# Substitutions in a minibinder against a Terriglobus DUF4760 protein

The starting design is a 63-residue, three-helix minibinder that sits against a largely helical surface of its target, a DUF4760 domain-containing protein from Terriglobus.

Target sequence: MATTADAELILKLYEMRREPVMRDARKFVVMDFNPKSEADLLAVQRGMGSQENAWWRQTVTYWEMASTLCLHGALDAELYFDANMEVIAVYTKFYELYKQATGVDFMPQTAKLIAKTESAQKRVENRKKAIARSAELAAANAAKA

Starting binder: MSEDDAMAIKDVIFHVMTKHEMKLSLDQTKDRVKLLIKGDPDLKAPPTDEEILDLVVEASRQI

Predicted structure:
């Protein structure tokens, strides 16, 4: 059950990710970066020194740290996922391609937290279904054009 | 609307909002969401336009 301390931590996490550099990083990862191949993903993930690599690392490590707090009981997992749709969006967007490209799990602490949290698992499936349906409609519209 | 349906619809909403870089109006977002969930057998009941719009407003506050 979530506490007042959990709520304060959620608000602190919100404040942290609204910092301008973090907003830029999150925009890149959530919206701009749409890898179509393993090579596209690896170019960013392994491109030390590039702005895109810095944005990737900042966003991924931010959510991974927050998920780790939940795993250690410092933050209620249900509250965390309720208040933060972005962590599921980031995880779902990349986890299959990342595993294919690297052979290891994407955001392993977040993956572990999702595996323990039935509501989060449903959120991943909801996101995957939305992505697939969106691609179907885009393909259908392109065929009509 | 059930909590499971509301959660599922919010997930669709967040996908639409981020895919379009938050450039859609609330009504445009609702219309896109409505199209994506049309005929979804996993929803317990089809949501009304007002229910979808309320969830769009709620989800927009999480970004």
């Amino acid at each position: 059950m979530a506490t007042t301390a959990d709520a304060e931590l959620i608000l602190k996490l919100y404040e942290m990710r609204r910092e301008p550099v973090m907003r830029d990083a999150r925009k890149f990862v959530v919206m701009d970066f749409n890898p179509k191949s393993e090579a596209d993903l690896l170019a960013v993930q392994r491109g030390m020194g590039s702005q895109e690599n810095a944005w990737w690392r900042q966003t991924v490590t931010y959510w991974e740290m927050a998920s780790t707090l939940c795993l250690h009981g410092a933050l209620d997992a249900e509250l965390y996922f309720d208040a933060n749709m972005e962590v599921i969006a980031v995880y779902t967007k990349f986890y299959e391609l990342y595993k294919q490209a690297t052979g290891v799990d994407f955001m392993p602490q977040t993956a572990k937290l999702i595996a323990k949290t039935e509501s989060a698992q449903k959120r991943v499936e909801n996101r995957k279904k939305a992505i697939a349906r969106s691609a179907e409609l885009a393909a259908a519209n392109a065929a009509k054009a | 609307m059930s909590e499971d349906d509301a959660m599922a619809i919010k997930d669709v909403i967040f996908h639409v909002m981020t895919k379009h870089e938050m450039k859609l109006s609330l009504d445009q977002t609702k219309d896109r969401v409505k199209l994506l969930i049309k005929g979804d057998p996993d929803l317990k009941a089809p949501p009304t336009d007002e229910e979808i719009l309320d969830l769009v407003v709620e989800a927009s506050r999480q970004i």

Helix 1 supplies much of the interface. Binder D11 forms a salt bridge with target R123, F14 lies against target M85, H15 hydrogen-bonds to target S134, and T18 meets target V30 and M31. On helix 2, L35 and L36 cover target R133, S134 and L137. Binder loop residues D40 and D42 pair with target K129, and Q62 on helix 3 reaches target D82 and M85.

All structures and binding effects here are computed, not measured. Each candidate is made from the baseline, the best design so far, and its substitutions carry forward only if it becomes the new baseline.

## 1. A59V

A59, on helix 3, only grazes target M85. The sequence containing A59V is predicted to bind more tightly and becomes the baseline. Valine rests against M85, and its extra methyl groups probably fill a small hydrophobic gap.

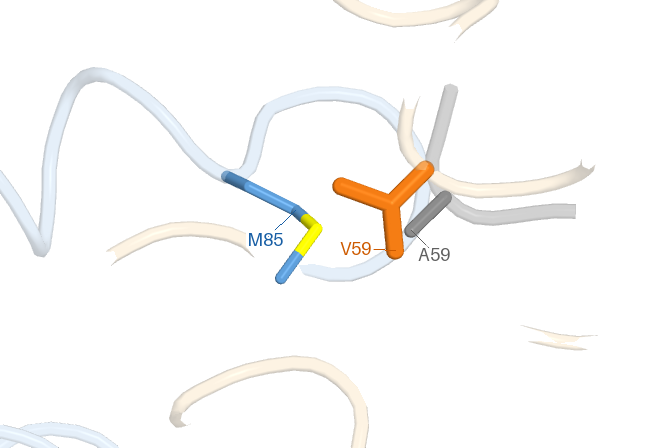
A59V beside target M85, with the old side chain gray, the new one orange and the target's residues blue. Throughout, dashed lines are the polar contacts of just the one model drawn; the text goes by what most predictions agree on, which may be fewer bonds.

## 2. H15N+T18S+L36K

H15 contacts target A130, I131 and S134, T18 meets target V30 and M31, and L36 covers target R133, S134 and L137. This variant is predicted to bind far less tightly than the baseline. No reliable pose emerges. Shrinking two side chains and charging a third plausibly removes nonpolar packing in several places.

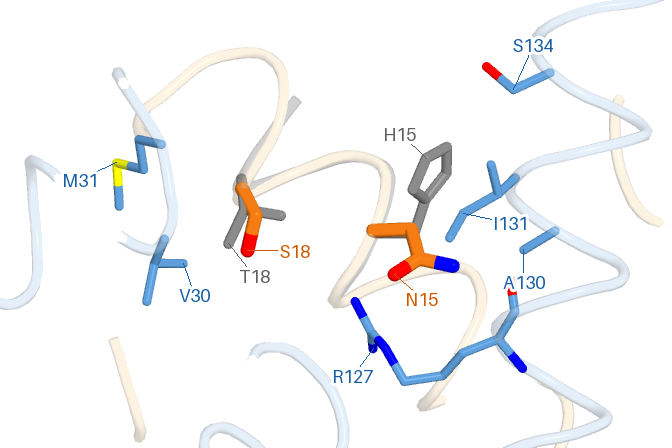
H15N and T18S laid onto the baseline pose, near target V30, M31, A130, I131 and S134.

## 3. M7E

M7, on helix 1, lies along target R123. What M7E does to predicted binding is reduce it. The glutamate gives up that packing and sits near target D82, so repulsion between like charges probably adds to the cost.

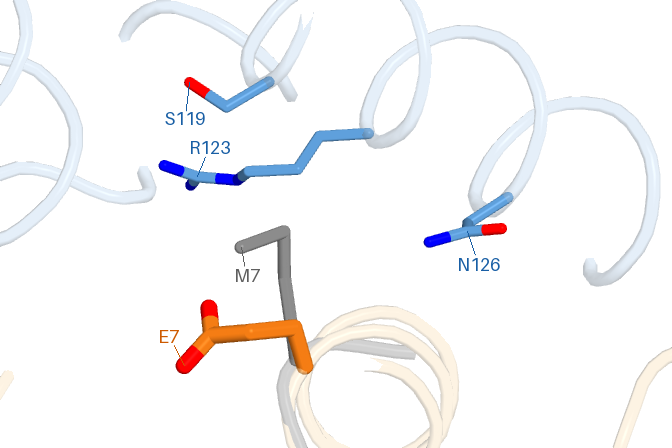
M7E with target S119, R123 and N126.

## 4. K10F+L36E

K10, on helix 1, brushes target M85, while L36 rests on target R133, S134 and L137. For K10F+L36E, the model expects binding to fall sharply. The binder cannot be placed with confidence. A carboxylate may suit the leucine's site poorly, though K10F could also contribute.

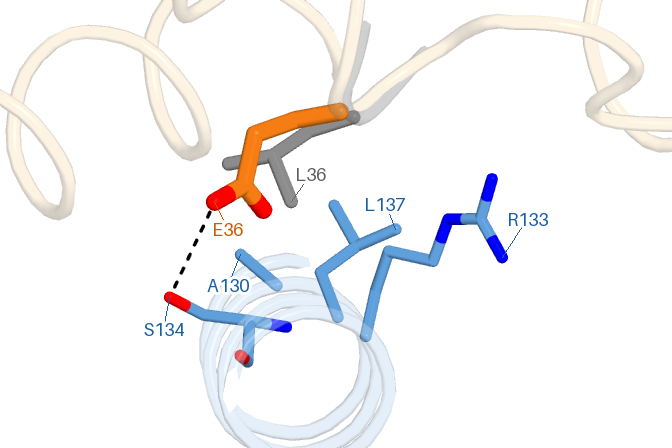
L36E with target A130, R133, S134 and L137.

## 5. K19E+L35I+L36I

K19, on helix 1, skims target S134. Both leucines touch target L137, and L36 also meets target R133 and S134. If these substitutions are introduced, binding is expected to stay about the same. Both isoleucines still reach L137, and I36 packs and forms a backbone hydrogen bond with R133, suggesting that similar hydrophobic side chains can serve here. Binder E19 stays peripheral.

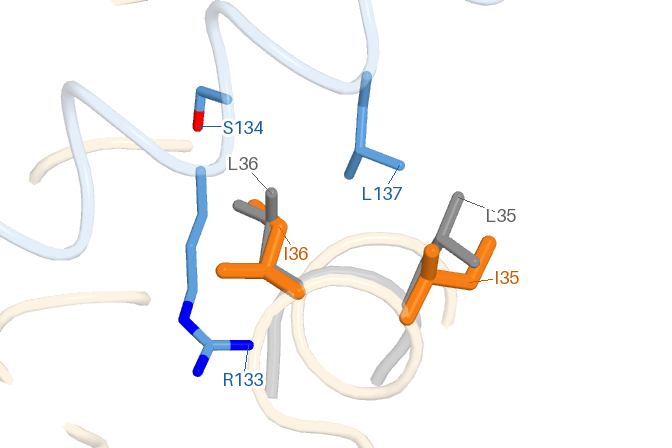
L36I and L35I with target R133, S134 and L137.

## 6. Q62T

Q62, at the end of helix 3, leans on target M85. The sequence containing Q62T is predicted to bind about as tightly as the baseline. The shorter threonine hardly reaches M85, so this packing seems to contribute little.

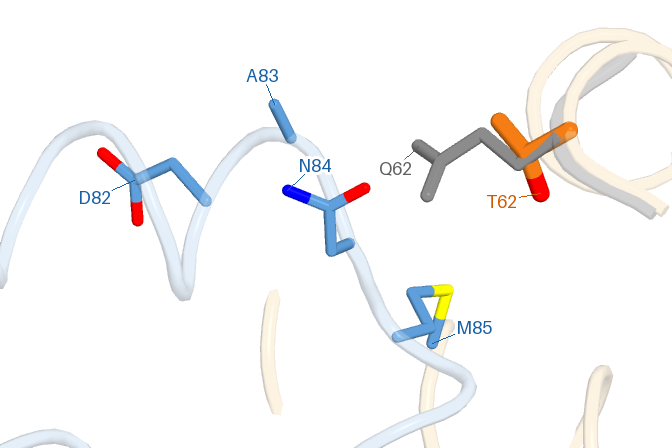
Q62T with target D82, A83, N84 and M85.

## 7. D4T

D4, early in helix 1, forms a salt bridge with target K122. The D4T variant is modelled as binding about as tightly as the baseline. Threonine makes no lasting target contact. The lost bridge is probably worth little, as is common for ion pairs exposed to water.

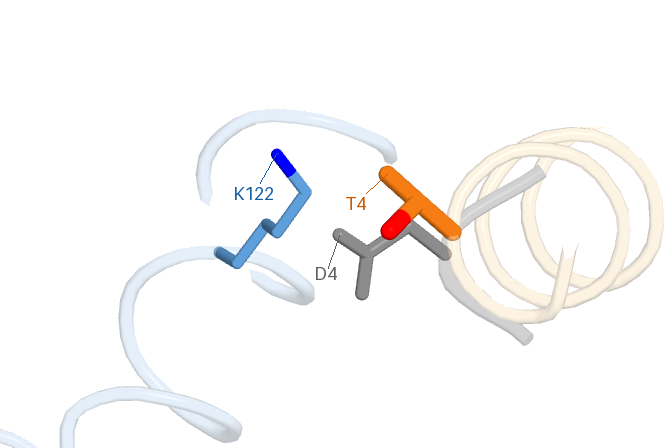
D4T with target K122.

## 8. D11W+T18K+L35Q

D11 sits among target R123, N126 and R127, held by a salt bridge and hydrogen bonds. T18 touches target V30 and M31, and L35 touches target L137. What this variant does to predicted binding is reduce it greatly. It has no dependable pose. Tryptophan cannot replace the aspartate's charge, and lysine and glutamine likely match their nonpolar sites poorly.

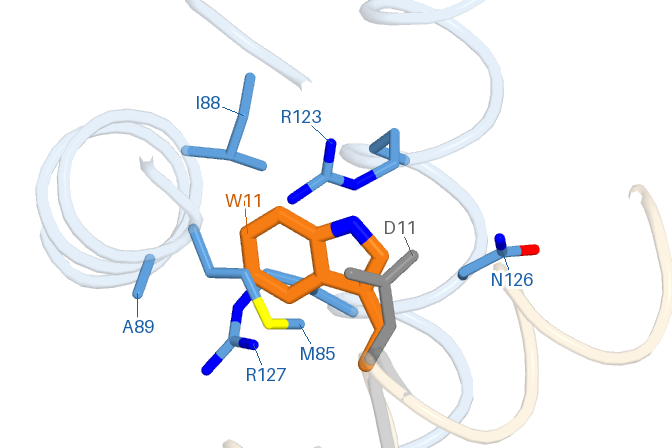
D11W laid onto the baseline pose, near target M85, R123, N126 and R127.

## 9. F14H+E21G

F14 lies against target M85, E86 and A89. E21, in the loop after helix 1, touches target M31 and sits near the like-charged target D32. For F14H+E21G, the model expects binding to rise, and this becomes the baseline. H14 keeps the M85 contact and hydrogen-bonds to target R127, while G21 only grazes M31. The gain may come from the new bond, relief of repulsion, or both.

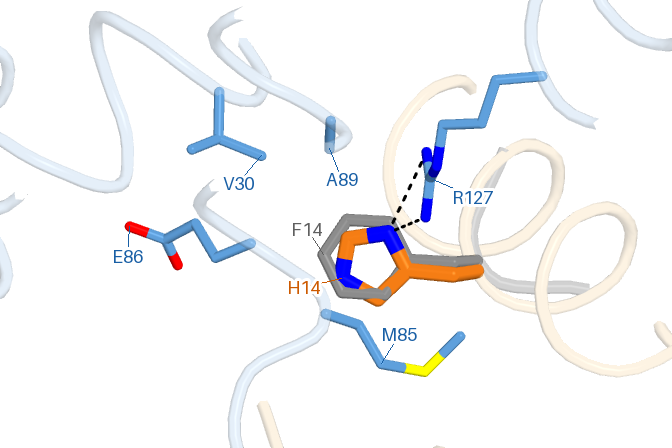
F14H with target V30, M85, E86, A89 and R127.

## 10. L35I+L36G+K38R

L36 covers target R133, S134 and L137, while L35 and loop residue K38 touch that patch lightly. If these substitutions are introduced, binding is expected to weaken greatly. The pose shifts, and none of the three positions holds a contact. Glycine is the likeliest cause, since it removes a side chain and destabilizes helices, but it is not tested alone.

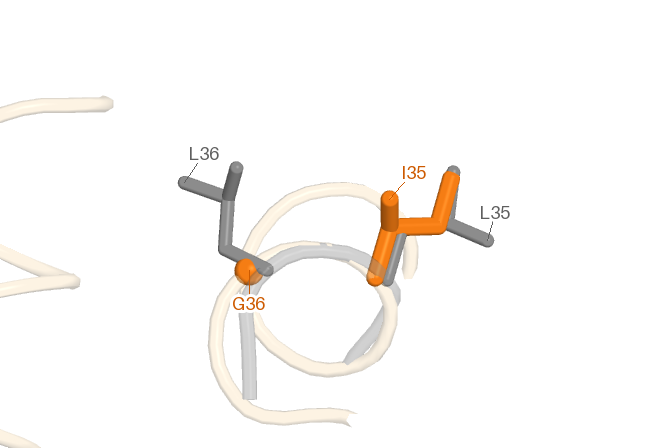
L36G and L35I, with the old binder laid onto the new pose and no target residue close enough to draw.

## 11. L36Q+D40N+V59K

L36 sits on target R133, S134 and L137, D40 pairs with target K129, and V59 meets target M85. The sequence containing these substitutions is predicted to bind far more loosely. Its placement is uncertain, but it plausibly suffers from losing a complementary charge and making two hydrophobic positions polar.

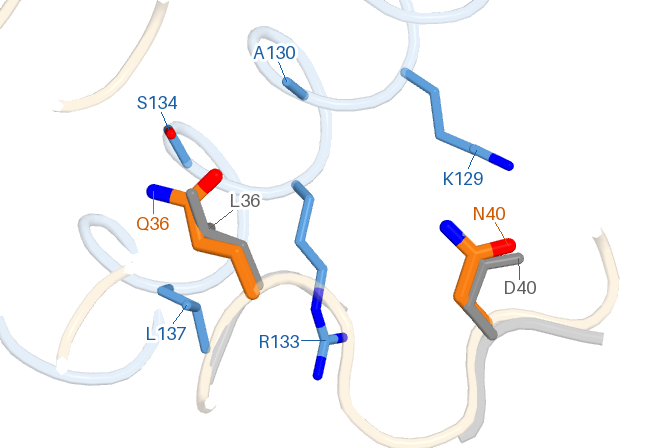
L36Q and D40N laid onto the baseline pose, near target K129, R133, S134 and L137.

## 12. D11G+M22E

D11 bonds to target R123 and N126, and loop residue M22 rests on target M31. This variant is predicted to bind far less tightly than the baseline. G11 only brushes target M85 and R127, E22 has no stable partner, and binder T18 also leaves M31. Losing both a polar anchor and hydrophobic packing probably explains the drop.

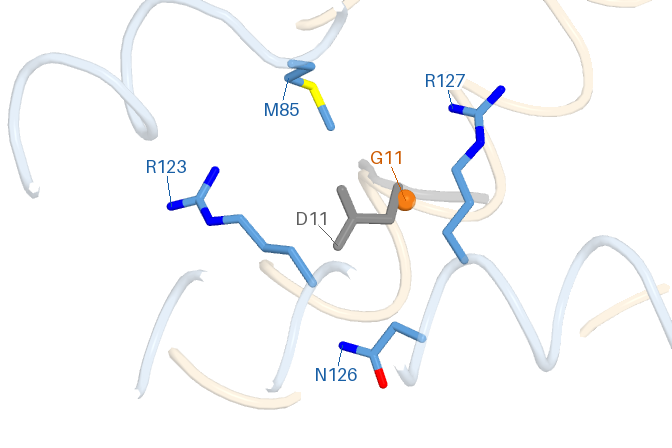
D11G with target M85, R123, N126 and R127.

## 13. K10A+H15N

K10 grazes target M85, while H15 fits against target A130 and I131 and hydrogen-bonds to target S134. The predicted effect of K10A+H15N is a large reduction in binding. N15 makes only glancing contacts, the pose moves, and binder T18 and M22 come off target M31. A10 touches M85 much as lysine does, so the missing histidine ring is the likelier cause.

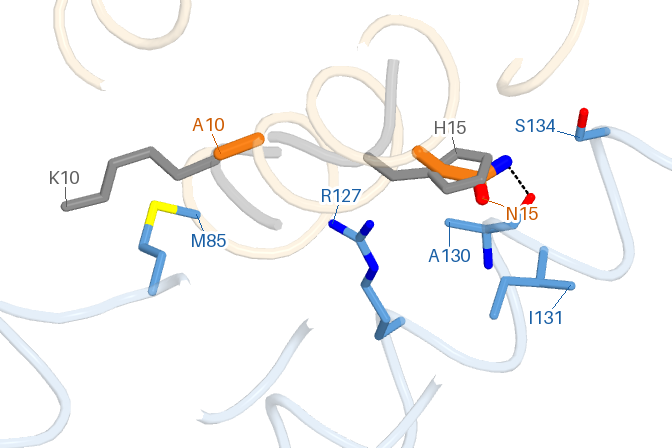
H15N and K10A with target M85, R127, A130, I131 and S134.

## 14. E50Q

E50, on helix 3, has no persistent contact with the target. For E50Q, the model expects binding to hold. Glutamine makes none either, which probably explains why the charge matters little.

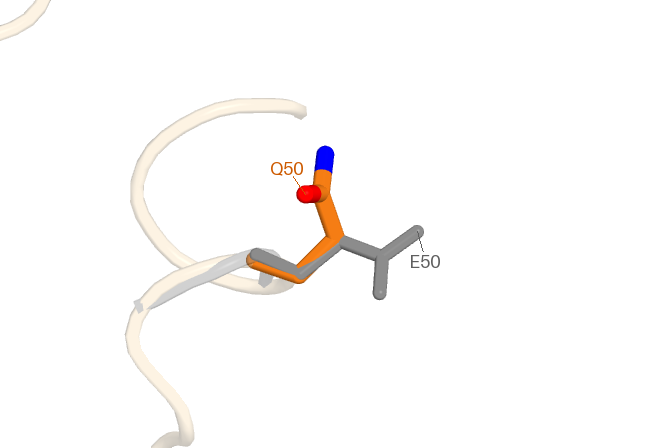
E50Q, with no target residue close enough to draw.

## 15. D4K+A8L+E50Q

In this baseline, D4 only skims target K122, A8 on helix 1 skims target N126, and E50 is off the interface. If these substitutions are introduced, binding is expected to improve, and all three enter the baseline.

L8 packs against N126, while K4 and Q50 hold no contacts. Binder D42 gains a salt bridge to target K122, and binder Q62 engages target A83 and the backbone of target D82. The larger leucine is the most plausible contributor, although it is not isolated.

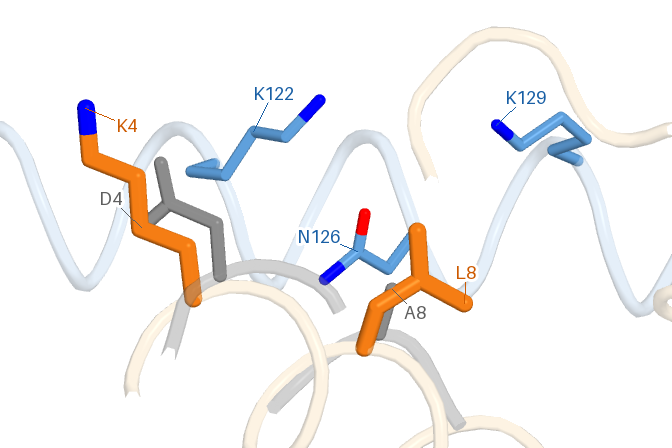
A8L and D4K with target K122, N126 and K129.

## 16. L35E+L36E+D42K

L35 touches target L137, L36 touches target R133, and D42 bridges target K122 and K129. The sequence containing these substitutions is predicted to bind much more loosely. Both glutamates still contact the target, but K42 puts a positive charge beside K129, and binder Q62 loses hydrogen bonds to the target backbone. Trading salt bridges for repulsion likely hurts, as may partly burying the carboxylates.

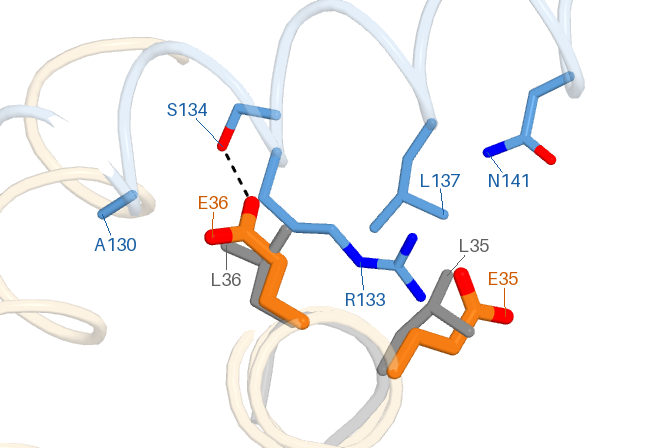
L36E and L35E with target R133, S134, L137 and N141.

## 17. D11N+M22E+L36T

D11 pairs with target R123, M22 meets target M31, and L36 lies on target R133. This variant is predicted to bind far less tightly than the baseline. N11 hydrogen-bonds to the backbone of target N126 but lacks the salt bridge, E22 leaves M31, and T36 retains the R133 contacts. Binder H15 also loses its bond to target S134. As in candidate 12, positions 11 and 22 are suspects whose effects cannot be separated.

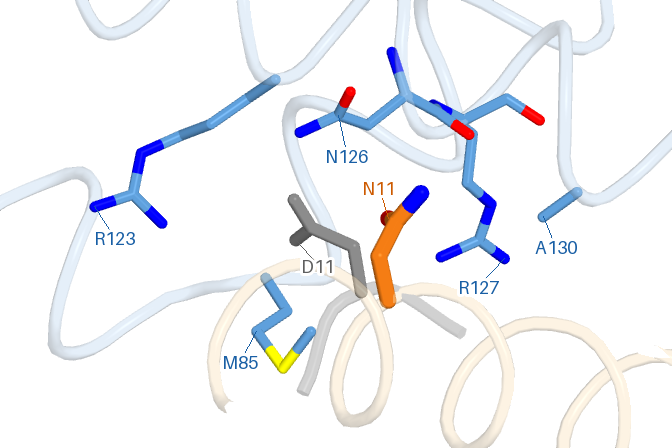
D11N with target M85, R123, N126, R127 and A130.

## 18. L8A+K19R+I37A

L8 rests on target N126 and K19 on target S134, while I37 on helix 2 has no regular target partner. What this variant does to predicted binding is reduce it. R19 keeps S134, but A8 scarcely reaches N126, and the contacts that binder D42 and Q62 gain in candidate 15 disappear. This supports a role for L8, though I37A might also loosen the binder's fold.

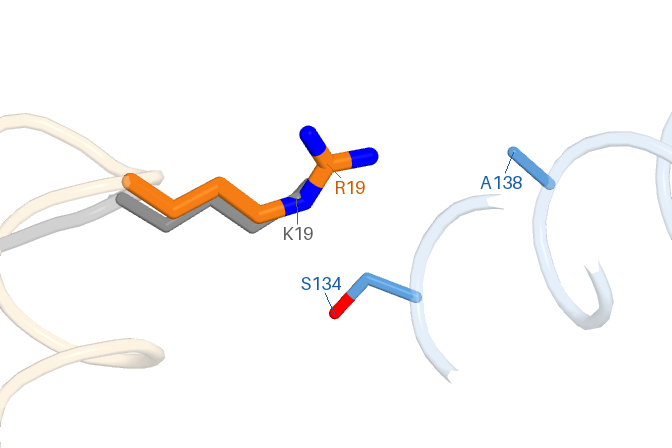
K19R with target S134 and A138.

## 19. R32E+R61F

R32, on helix 2, holds no target contact, and R61, on helix 3, makes a backbone hydrogen bond with target Y14. For R32E+R61F, the model expects binding to hold. E32 grazes target S134, F61 is disengaged, and binder Q62 and I63 lose some contacts, suggesting that these C-terminal interactions add little.

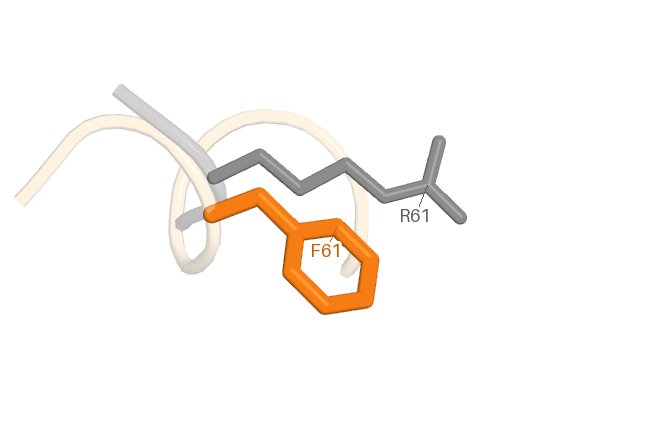
R61F, with no target residue close enough to draw.

## The resulting design

The best design is candidate 15, which carries D4K+A8L+F14H+E21G+E50Q+A59V. It is predicted to bind far better than the start, with a confidently modelled interface.

Final binder: MSEKDAMLIKDVIHHVMTKHGMKLSLDQTKDRVKLLIKGDPDLKAPPTDQEILDLVVEVSRQI

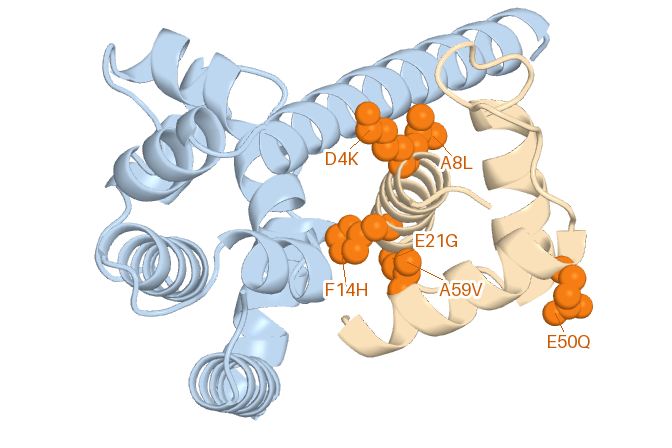
The final complex, with the target pale blue, the binder pale orange and side chains that differ from the start as orange spheres.

## What this target wants

The predictions favor a helix 1 that combines packing with specific polar bonds: aspartate at 11 for target R123 and N126, histidine at 15 for target A130, I131 and S134, and histidine at 14 for target M85 and R127, the last tested only alongside glycine at 21.

Around these, they favor nonpolar contact: M7 on target R123, L8 on target N126, T18 and M22 on target M31, V59 on target M85, and leucine or isoleucine at 35 and 36 along target R133 and L137. Aspartates at binder positions 40 and 42 complement target K122 and K129. Binder positions 4, 19, 32, 50, 61 and 62 tolerate at least some change.

The predictions disfavor glutamate at binder position 7. On evidence from combined substitutions only, they also argue against removing the charge at 11, shrinking 15, placing an acid at 22, making 36 polar or glycine, and putting lysine at 42 or 59.